Engineering a nanobody against a DUF6908 domain-containing protein

The target was a DUF6908 domain-containing protein from Bacteroidota.

Target sequence: MKKISQQATQIFSQIIDKMGNRSHMKLESSGYMPLTVELLSQFITTAAGQGRLYSLCHYYKLNGDLMRDPEMCFLVVDNRTEPNDFKQLHICPQMYQDDNFSKYEESIELENNAVMAFWPEIQHKHCVFANYWLNNLQQQGFIS

Starting nanobody, numbered sequentially along the chain: EVQLVESGGGLVQAGGSLRLSCVASGITIEKHFLAWYRQPPGNERDWVATIKNGGTNYADSVKGRFTVSRDNAKNTLYLQMNSLEPEDTATYYCWDFHLDIWGQGTLVTVSS

This is the structural model for those sequences.
Amino acid sequence: MKKISQQATQIFSQIIDKMGNRSHMKLESSGYMPLTVELLSQFITTAAGQGRLYSLCHYYKLNGDLMRDPEMCFLVVDNRTEPNDFKQLHICPQMYQDDNFSKYEESIELENNAVMAFWPEIQHKHCVFANYWLNNLQQQGFIS
Amino acid sequence: EVQLVESGGGLVQAGGSLRLSCVASGITIEKHFLAWYRQPPGNERDWVATIKNGGTNYADSVKGRFTVSRDNAKNTLYLQMNSLEPEDTATYYCWDFHLDIWGQGTLVTVSS
Repeated sequence: MKKISQQATQIFSQIIDKMGNRSHMKLESSGYMPLTVELLSQFITTAAGQGRLYSLCHYYKLNGDLMRDPEMCFLVVDNRTEPNDFKQLHICPQMYQDDNFSKYEESIELENNAVMAFWPEIQHKHCVFANYWLNNLQQQGFIS
Repeated sequence: EVQLVESGGGLVQAGGSLRLSCVASGITIEKHFLAWYRQPPGNERDWVATIKNGGTNYADSVKGRFTVSRDNAKNTLYLQMNSLEPEDTATYYCWDFHLDIWGQGTLVTVSS
């Protein structure tokens, strides 16, 4: 399983902290499309422990249709005993969707709330994008 | 039709500099997520750097020495490599994330 970088993990952890017990949240920054954050599933069986599935998405409208630019899903396994032990916070890309390029890829296959398979090459490419995107979201003021 | 073509590789002494180019044709790269990778002899392809808009990211092994940039008017991605080390010897590839296409590569050899 390919994890996002430590810097991206720290940024994602701040998103999770802001979300708290909610299953849906919208982050805003002036001049940018809002970021929608959702908790899609929890108690997912993984080799590293129980996971949660989060979605991060920028939406726009095209002729009344809601379009993704992009959406990413992340499988999160939090094995931290202390909040700052980010090496024990495992965040792995699960899905990428971008309607501008008609692109949909899954790097982790989930079935019956369990990890069934993963594709390391696809997942690596998604990590490279996620590391950029999370840093960009922080710089744009979505995280503070 | 859609192609990425790298150039600018060659033989350089340790401590030297090179600038690699990746010219795109058949697409406009301005809004694309682009990356440089390298494949050392006998090893797997390793990520080096990414660029989208003005945002960049670098592998730890090249931070502070390499700079990725883009010229939208020339539809070209660049990699400026400074303070080169023998460990930087590799074939360098450009990659478009959105189309999942690679260039043919350009060889960089760094001698002691």

All structures and effects on binding described here came from computational prediction, not from laboratory measurement.

Step 1. Engineered into the starting design, the F97Y swap was predicted to loosen binding. The binder's F97, in CDR3, lay against target Y96, K103, K125, H126 and F129 and made a backbone hydrogen bond to K103. Tyrosine kept the bond and all the packing except that with K103. Its added hydroxyl may have been hard to accommodate among these closely set side chains. The starting sequence remained the working design.

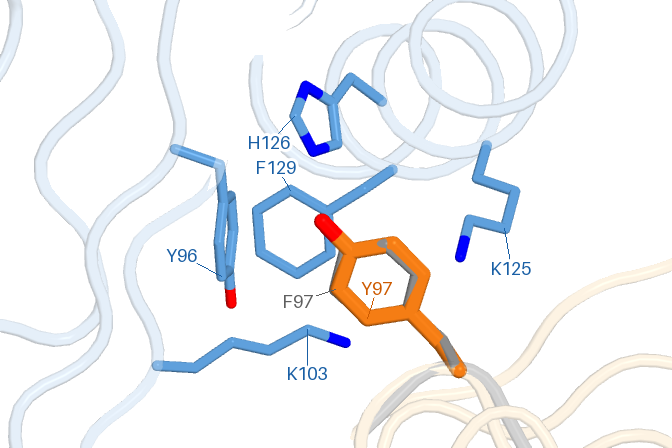
The F97Y swap, with the old side chain in gray, the new one in orange, and target Y96, K103, K125, H126 and F129 in blue. Each close-up shows one of several predicted models, with close polar atoms joined by dashes; the text counts only contacts that most of the models share.

Step 2. The H98D variant, modelled in complex with the target, was seemingly a stronger binder. Histidine at this CDR3 position had rested against target F101. Aspartate did the same, but also brought a negative charge close to the target's own D98. Like charges ordinarily repel, so the contacts did not explain the gain. H98D entered the working design.

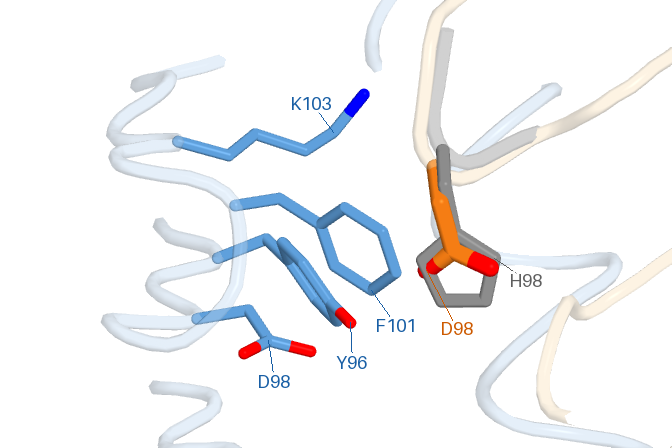
The H98D swap beside target Y96, D98, F101 and K103.

Step 3. When F33W and F97L were assessed together, the variant was predicted to bind far less strongly than the working design. The binder's F33, in CDR1, had covered target V128, F129 and Y132, while F97 sat on the other side of F129. The variant could not be placed reliably on the target. Enlarging one ring and replacing the other with a smaller, branched side chain may have spoiled the fit, but the effects could not be separated. Neither swap was kept.

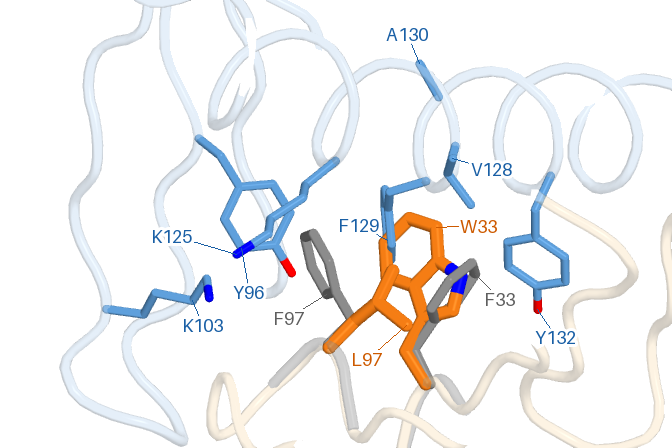
The F33W and F97L variant laid onto the earlier pose, with target Y96, K103, K125, V128, F129 and Y132.

Step 4. Introduced into the working design, N53G was predicted to leave binding about the same. Neither asparagine nor glycine at this CDR2 position touched the target consistently, so removing the side chain presumably cost the interface little. The working design kept N53.

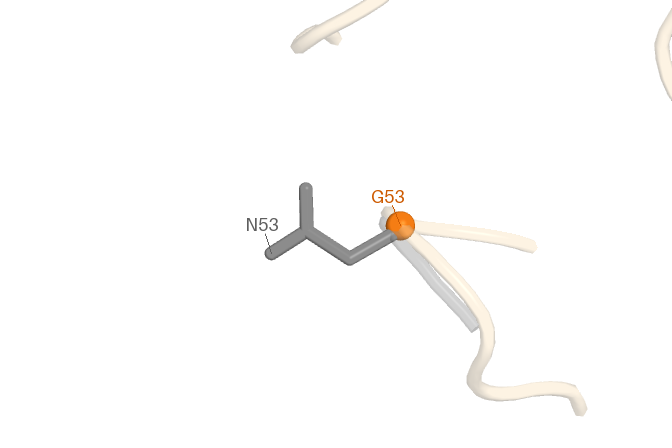
The N53G swap, with no target residue near enough to be drawn.

Step 5. The variant carrying F97E and L99V appeared, in the model, to be a much weaker binder. The binder's F97 had been surrounded by target rings and lysines, whereas L99 only grazed target F101. No dependable arrangement of the new complex emerged. Glutamate might seem a good partner for target K103 and K125, but it could not supply a ring's broad nonpolar face. That was a plausible cause, although L99V may have contributed. Both swaps were discarded.

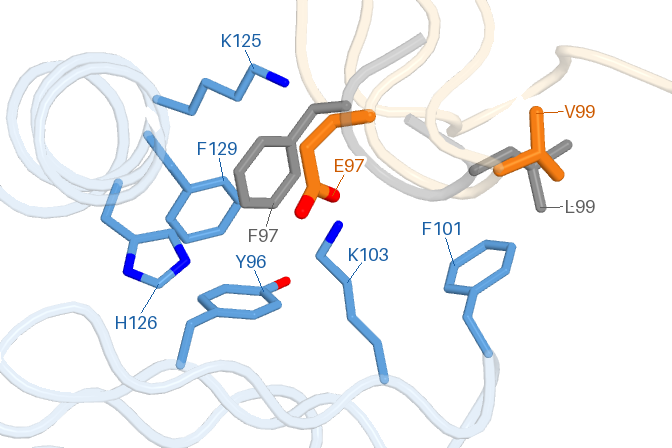
The F97E and L99V variant laid onto the earlier pose, with target Y96, F101, K103, K125, H126 and F129.

Step 6. Assessed as a pair, K31G and T50D gave stronger predicted binding than the working design. The binder's position 31, in CDR1, had no lasting contact before or after. At position 50, in CDR2, aspartate brushed target V128 and Y132 just as threonine had. The binder's F97 also lost its packing against target K103, which suggested that this contact was dispensable. The contacts offered no reason for the gain, and neither swap could be credited alone. Both joined H98D in the working design.

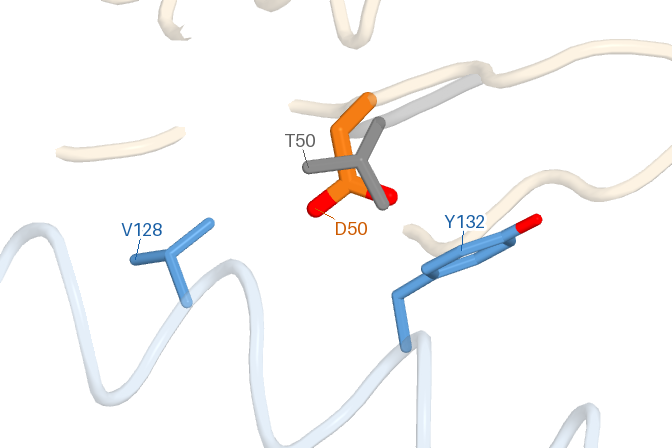
The T50D swap beside target V128 and Y132.

Step 7. Engineered together, D50E and D100P were predicted to loosen binding greatly. The binder's D100, in CDR3, had formed a salt bridge with target K125, despite lying near the like charge of target E105. The variant adopted a different pose, in which E50 touched and hydrogen-bonded to target S23, and P100 met target S41 and N113. Proline could not form the salt bridge and restricts the backbone, either of which might have unsettled the original pose. The new contacts evidently did not compensate, and the pair was dropped.

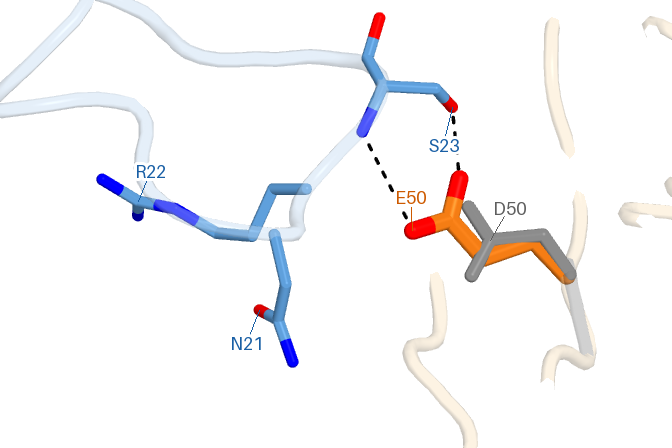
The D50E swap near target N21, R22 and S23, with the earlier binder laid onto the variant's pose.

Step 8. Modelled with the target, the D50F and G55S variant was seemingly a far weaker binder. Both CDR2 positions went from a slight touch to firmer contact with target Y132. Elsewhere, however, the binder's W47 parted from target V128, F97 from K125, and L99 from F101. The added bulk may have levered the nanobody away from its established contacts. The working design was unchanged.

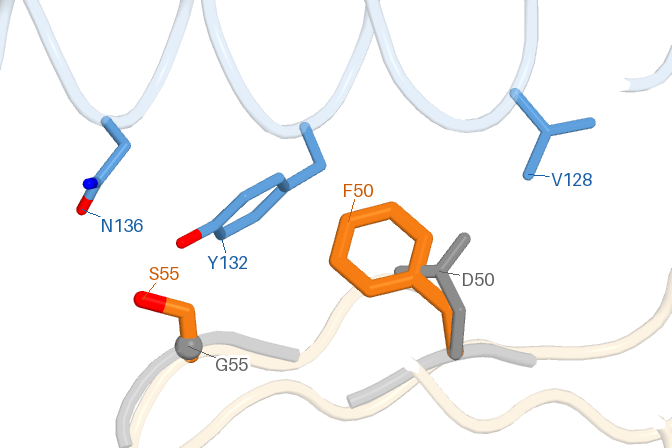
The D50F and G55S swaps with target V128, Y132 and N136.

Step 9. With F97W and D100Q assessed together, computed binding fell far below that of the working design. Tryptophan put a larger ring where the binder's F97 had nestled against target Y96, K125, H126 and F129. Glutamine removed the charge that had paired with target K125. The model found no convincing complex, and either change could have been responsible. Neither was carried forward.

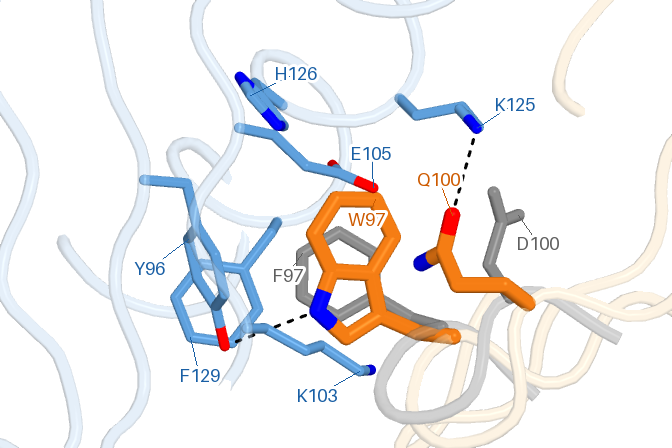
The F97W and D100Q swaps with target Y96, K103, E105, K125, H126 and F129.

Step 10. Placed alone in the working design, F97W was predicted to weaken binding severely. Again the binder had no reliable position on the target, so this swap was sufficient to account for step 9, and the effect of D100Q remained unknown. Taken with F97Y, the result suggested that the site around target F129 had little room for anything larger than phenylalanine. The binder kept F97.

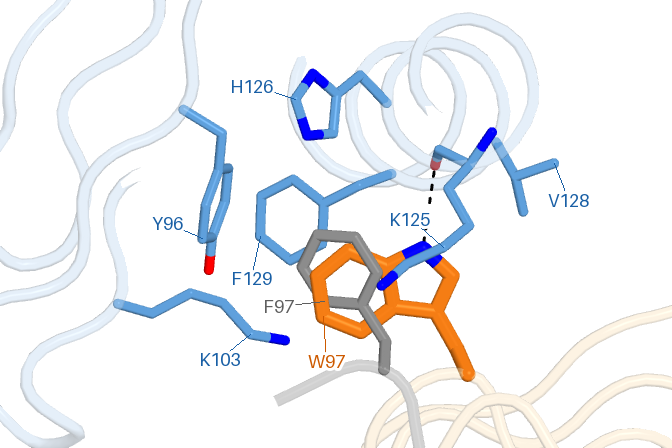
The F97W swap among target Y96, K103, K125, H126, V128 and F129.

Step 11. The D50K and D100T variant was, by prediction, a much poorer binder. Lysine put a long, positive side chain where the binder's D50 had skimmed target V128 and Y132, and threonine gave up the salt bridge to target K125. No trustworthy structure of the complex resulted. Crowding at position 50 and lost charge pairing at position 100 were both possible causes, as in step 7. Both aspartates stayed.

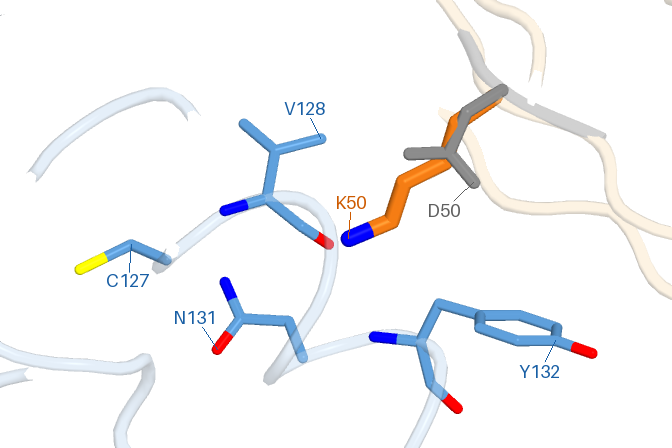
The D50K swap, with the variant laid onto the earlier pose beside target C127, V128, N131 and Y132.

Step 12. On assessment of K52Y with F97Y, the variant was expected to bind far less strongly than the working design. The binder's K52, in CDR2, had lain against target Y132, and F97 had occupied its site beside target F129. The variant's placement was too uncertain to assign contacts. F97Y had already been unfavorable alone, and the larger loss here hinted at a further cost from K52Y, although the working design had changed since step 1. Both swaps were set aside.

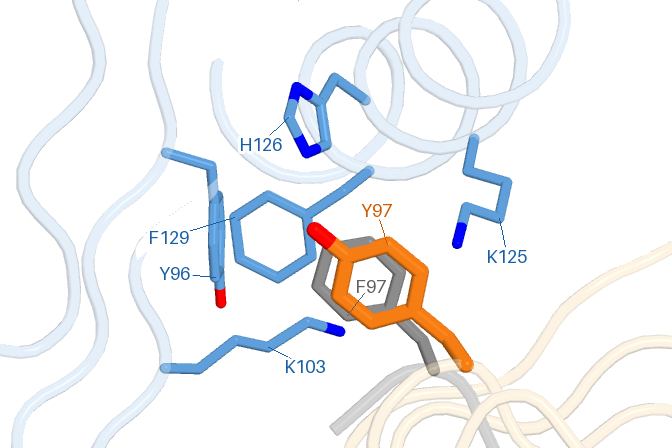
The F97Y swap with target Y96, K103, K125, H126 and F129.

Step 13. Engineered into CDR2, G54D and N57L were predicted to tighten binding. The binder's position 54 made no consistent contact as either residue. Its N57 had only brushed target Y132 and N135, whereas L57 settled against target N131, and the binder's K52 gained a backbone hydrogen bond to target Y132. Leucine's nonpolar surface may have helped seat the loop along this helix, though its contribution was not isolated. Both swaps entered the working design.

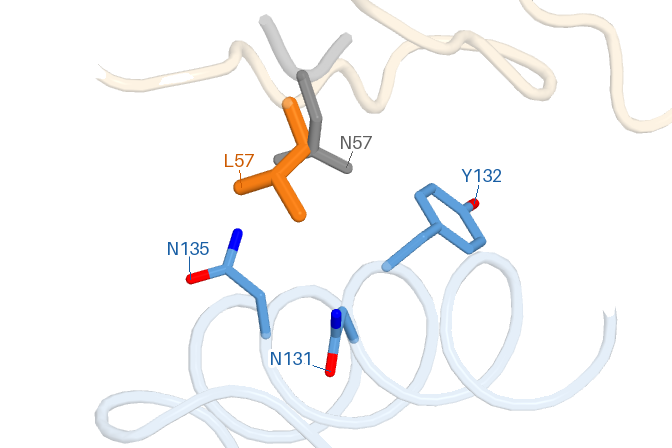
The N57L swap beside target N131, Y132 and N135.

Step 14. In the modelled complex, the F33M and T56P variant seemed a far weaker binder. The binder's M33 still reached target V128, F129 and Y132, and position 56 shifted its light touch from target N135 to Y132. The binder's D50 gained packing against target Y132, while D54 gained a backbone hydrogen bond to Y132 and a hydrogen bond to Q140. The binder's D100 also moved away from target E105. Against these apparent benefits, the binder's W47 lost target V128 and L99 lost target F101, as in step 8. A flexible methionine or a constraining proline may have shifted the binder toward Y132 at the expense of those contacts. Neither swap was retained.

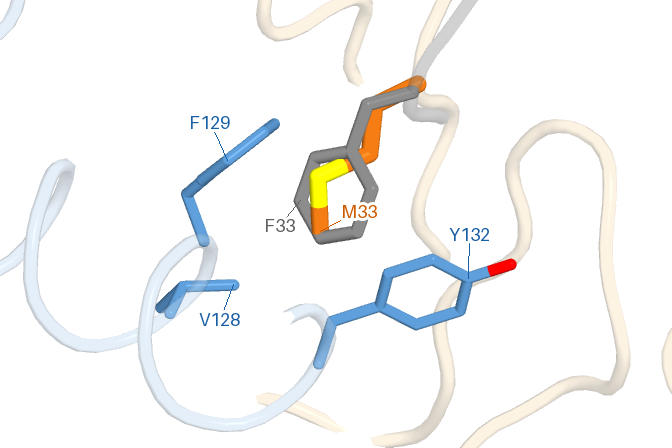
The F33M swap against target V128, F129 and Y132.

Step 15. When D98W was assessed, predicted binding was much weaker than that of the working design. The binder's D98 had touched target F101 while sitting near target D98. Tryptophan removed that like-charge pairing and offered a ring to F101, yet the model could not settle on a binding mode. With aspartate ahead of histidine and tryptophan far behind, the position appeared to favor a small side chain. The binder kept D98.

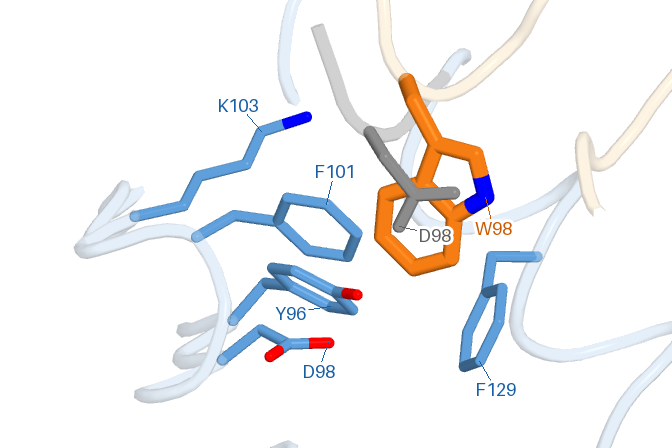
The D98W swap with target Y96, D98, F101, K103 and F129.

The best design overall was the one from step 13, carrying K31G, T50D, G54D, N57L and H98D. It was predicted to bind far better than the starting nanobody, with a confidently modelled interface.

Final sequence: EVQLVESGGGLVQAGGSLRLSCVASGITIEGHFLAWYRQPPGNERDWVADIKNDGTLYADSVKGRFTVSRDNAKNTLYLQMNSLEPEDTATYYCWDFDLDIWGQGTLVTVSS

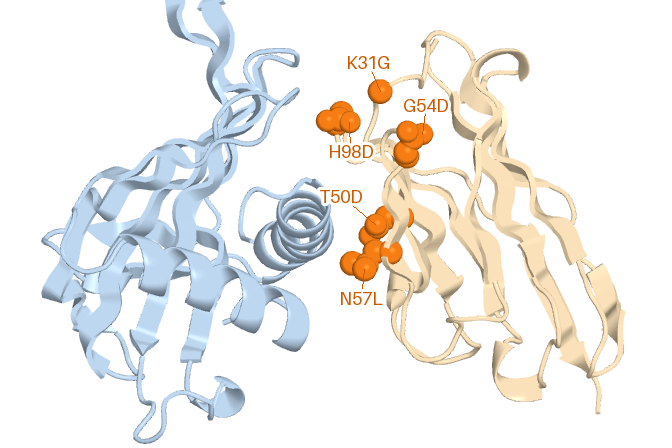
The final complex, with the target in pale blue, the binder in pale orange and the side chains that differ from the start as orange spheres.

Against this target, the predictions favored phenylalanine at binder position 97, set among target Y96, K125, H126 and F129, with a backbone hydrogen bond to K103. Along the target helix, the favored arrangement placed the binder's Y37 in a hydrogen bond with H124, W95 against K125, W47 against V128, and F33 across V128, F129 and Y132. It also paired the binder's K52 with target Y132, L57 with N131, and the negative charge of D100 with K125, while the binder's H32, D98 and L99 gathered around target F101. Of these positions, only 97 and 98 were varied singly, so the other preferences were less certain.

The predictions argued against anything larger than phenylalanine at binder position 97 and against tryptophan at 98, where a compact aspartate did best. More tentatively, they disfavored replacing the binder's F33, enlarging D50, removing the charge of D100, or gaining contact with target Y132 at the cost of the packing at V128 and F101.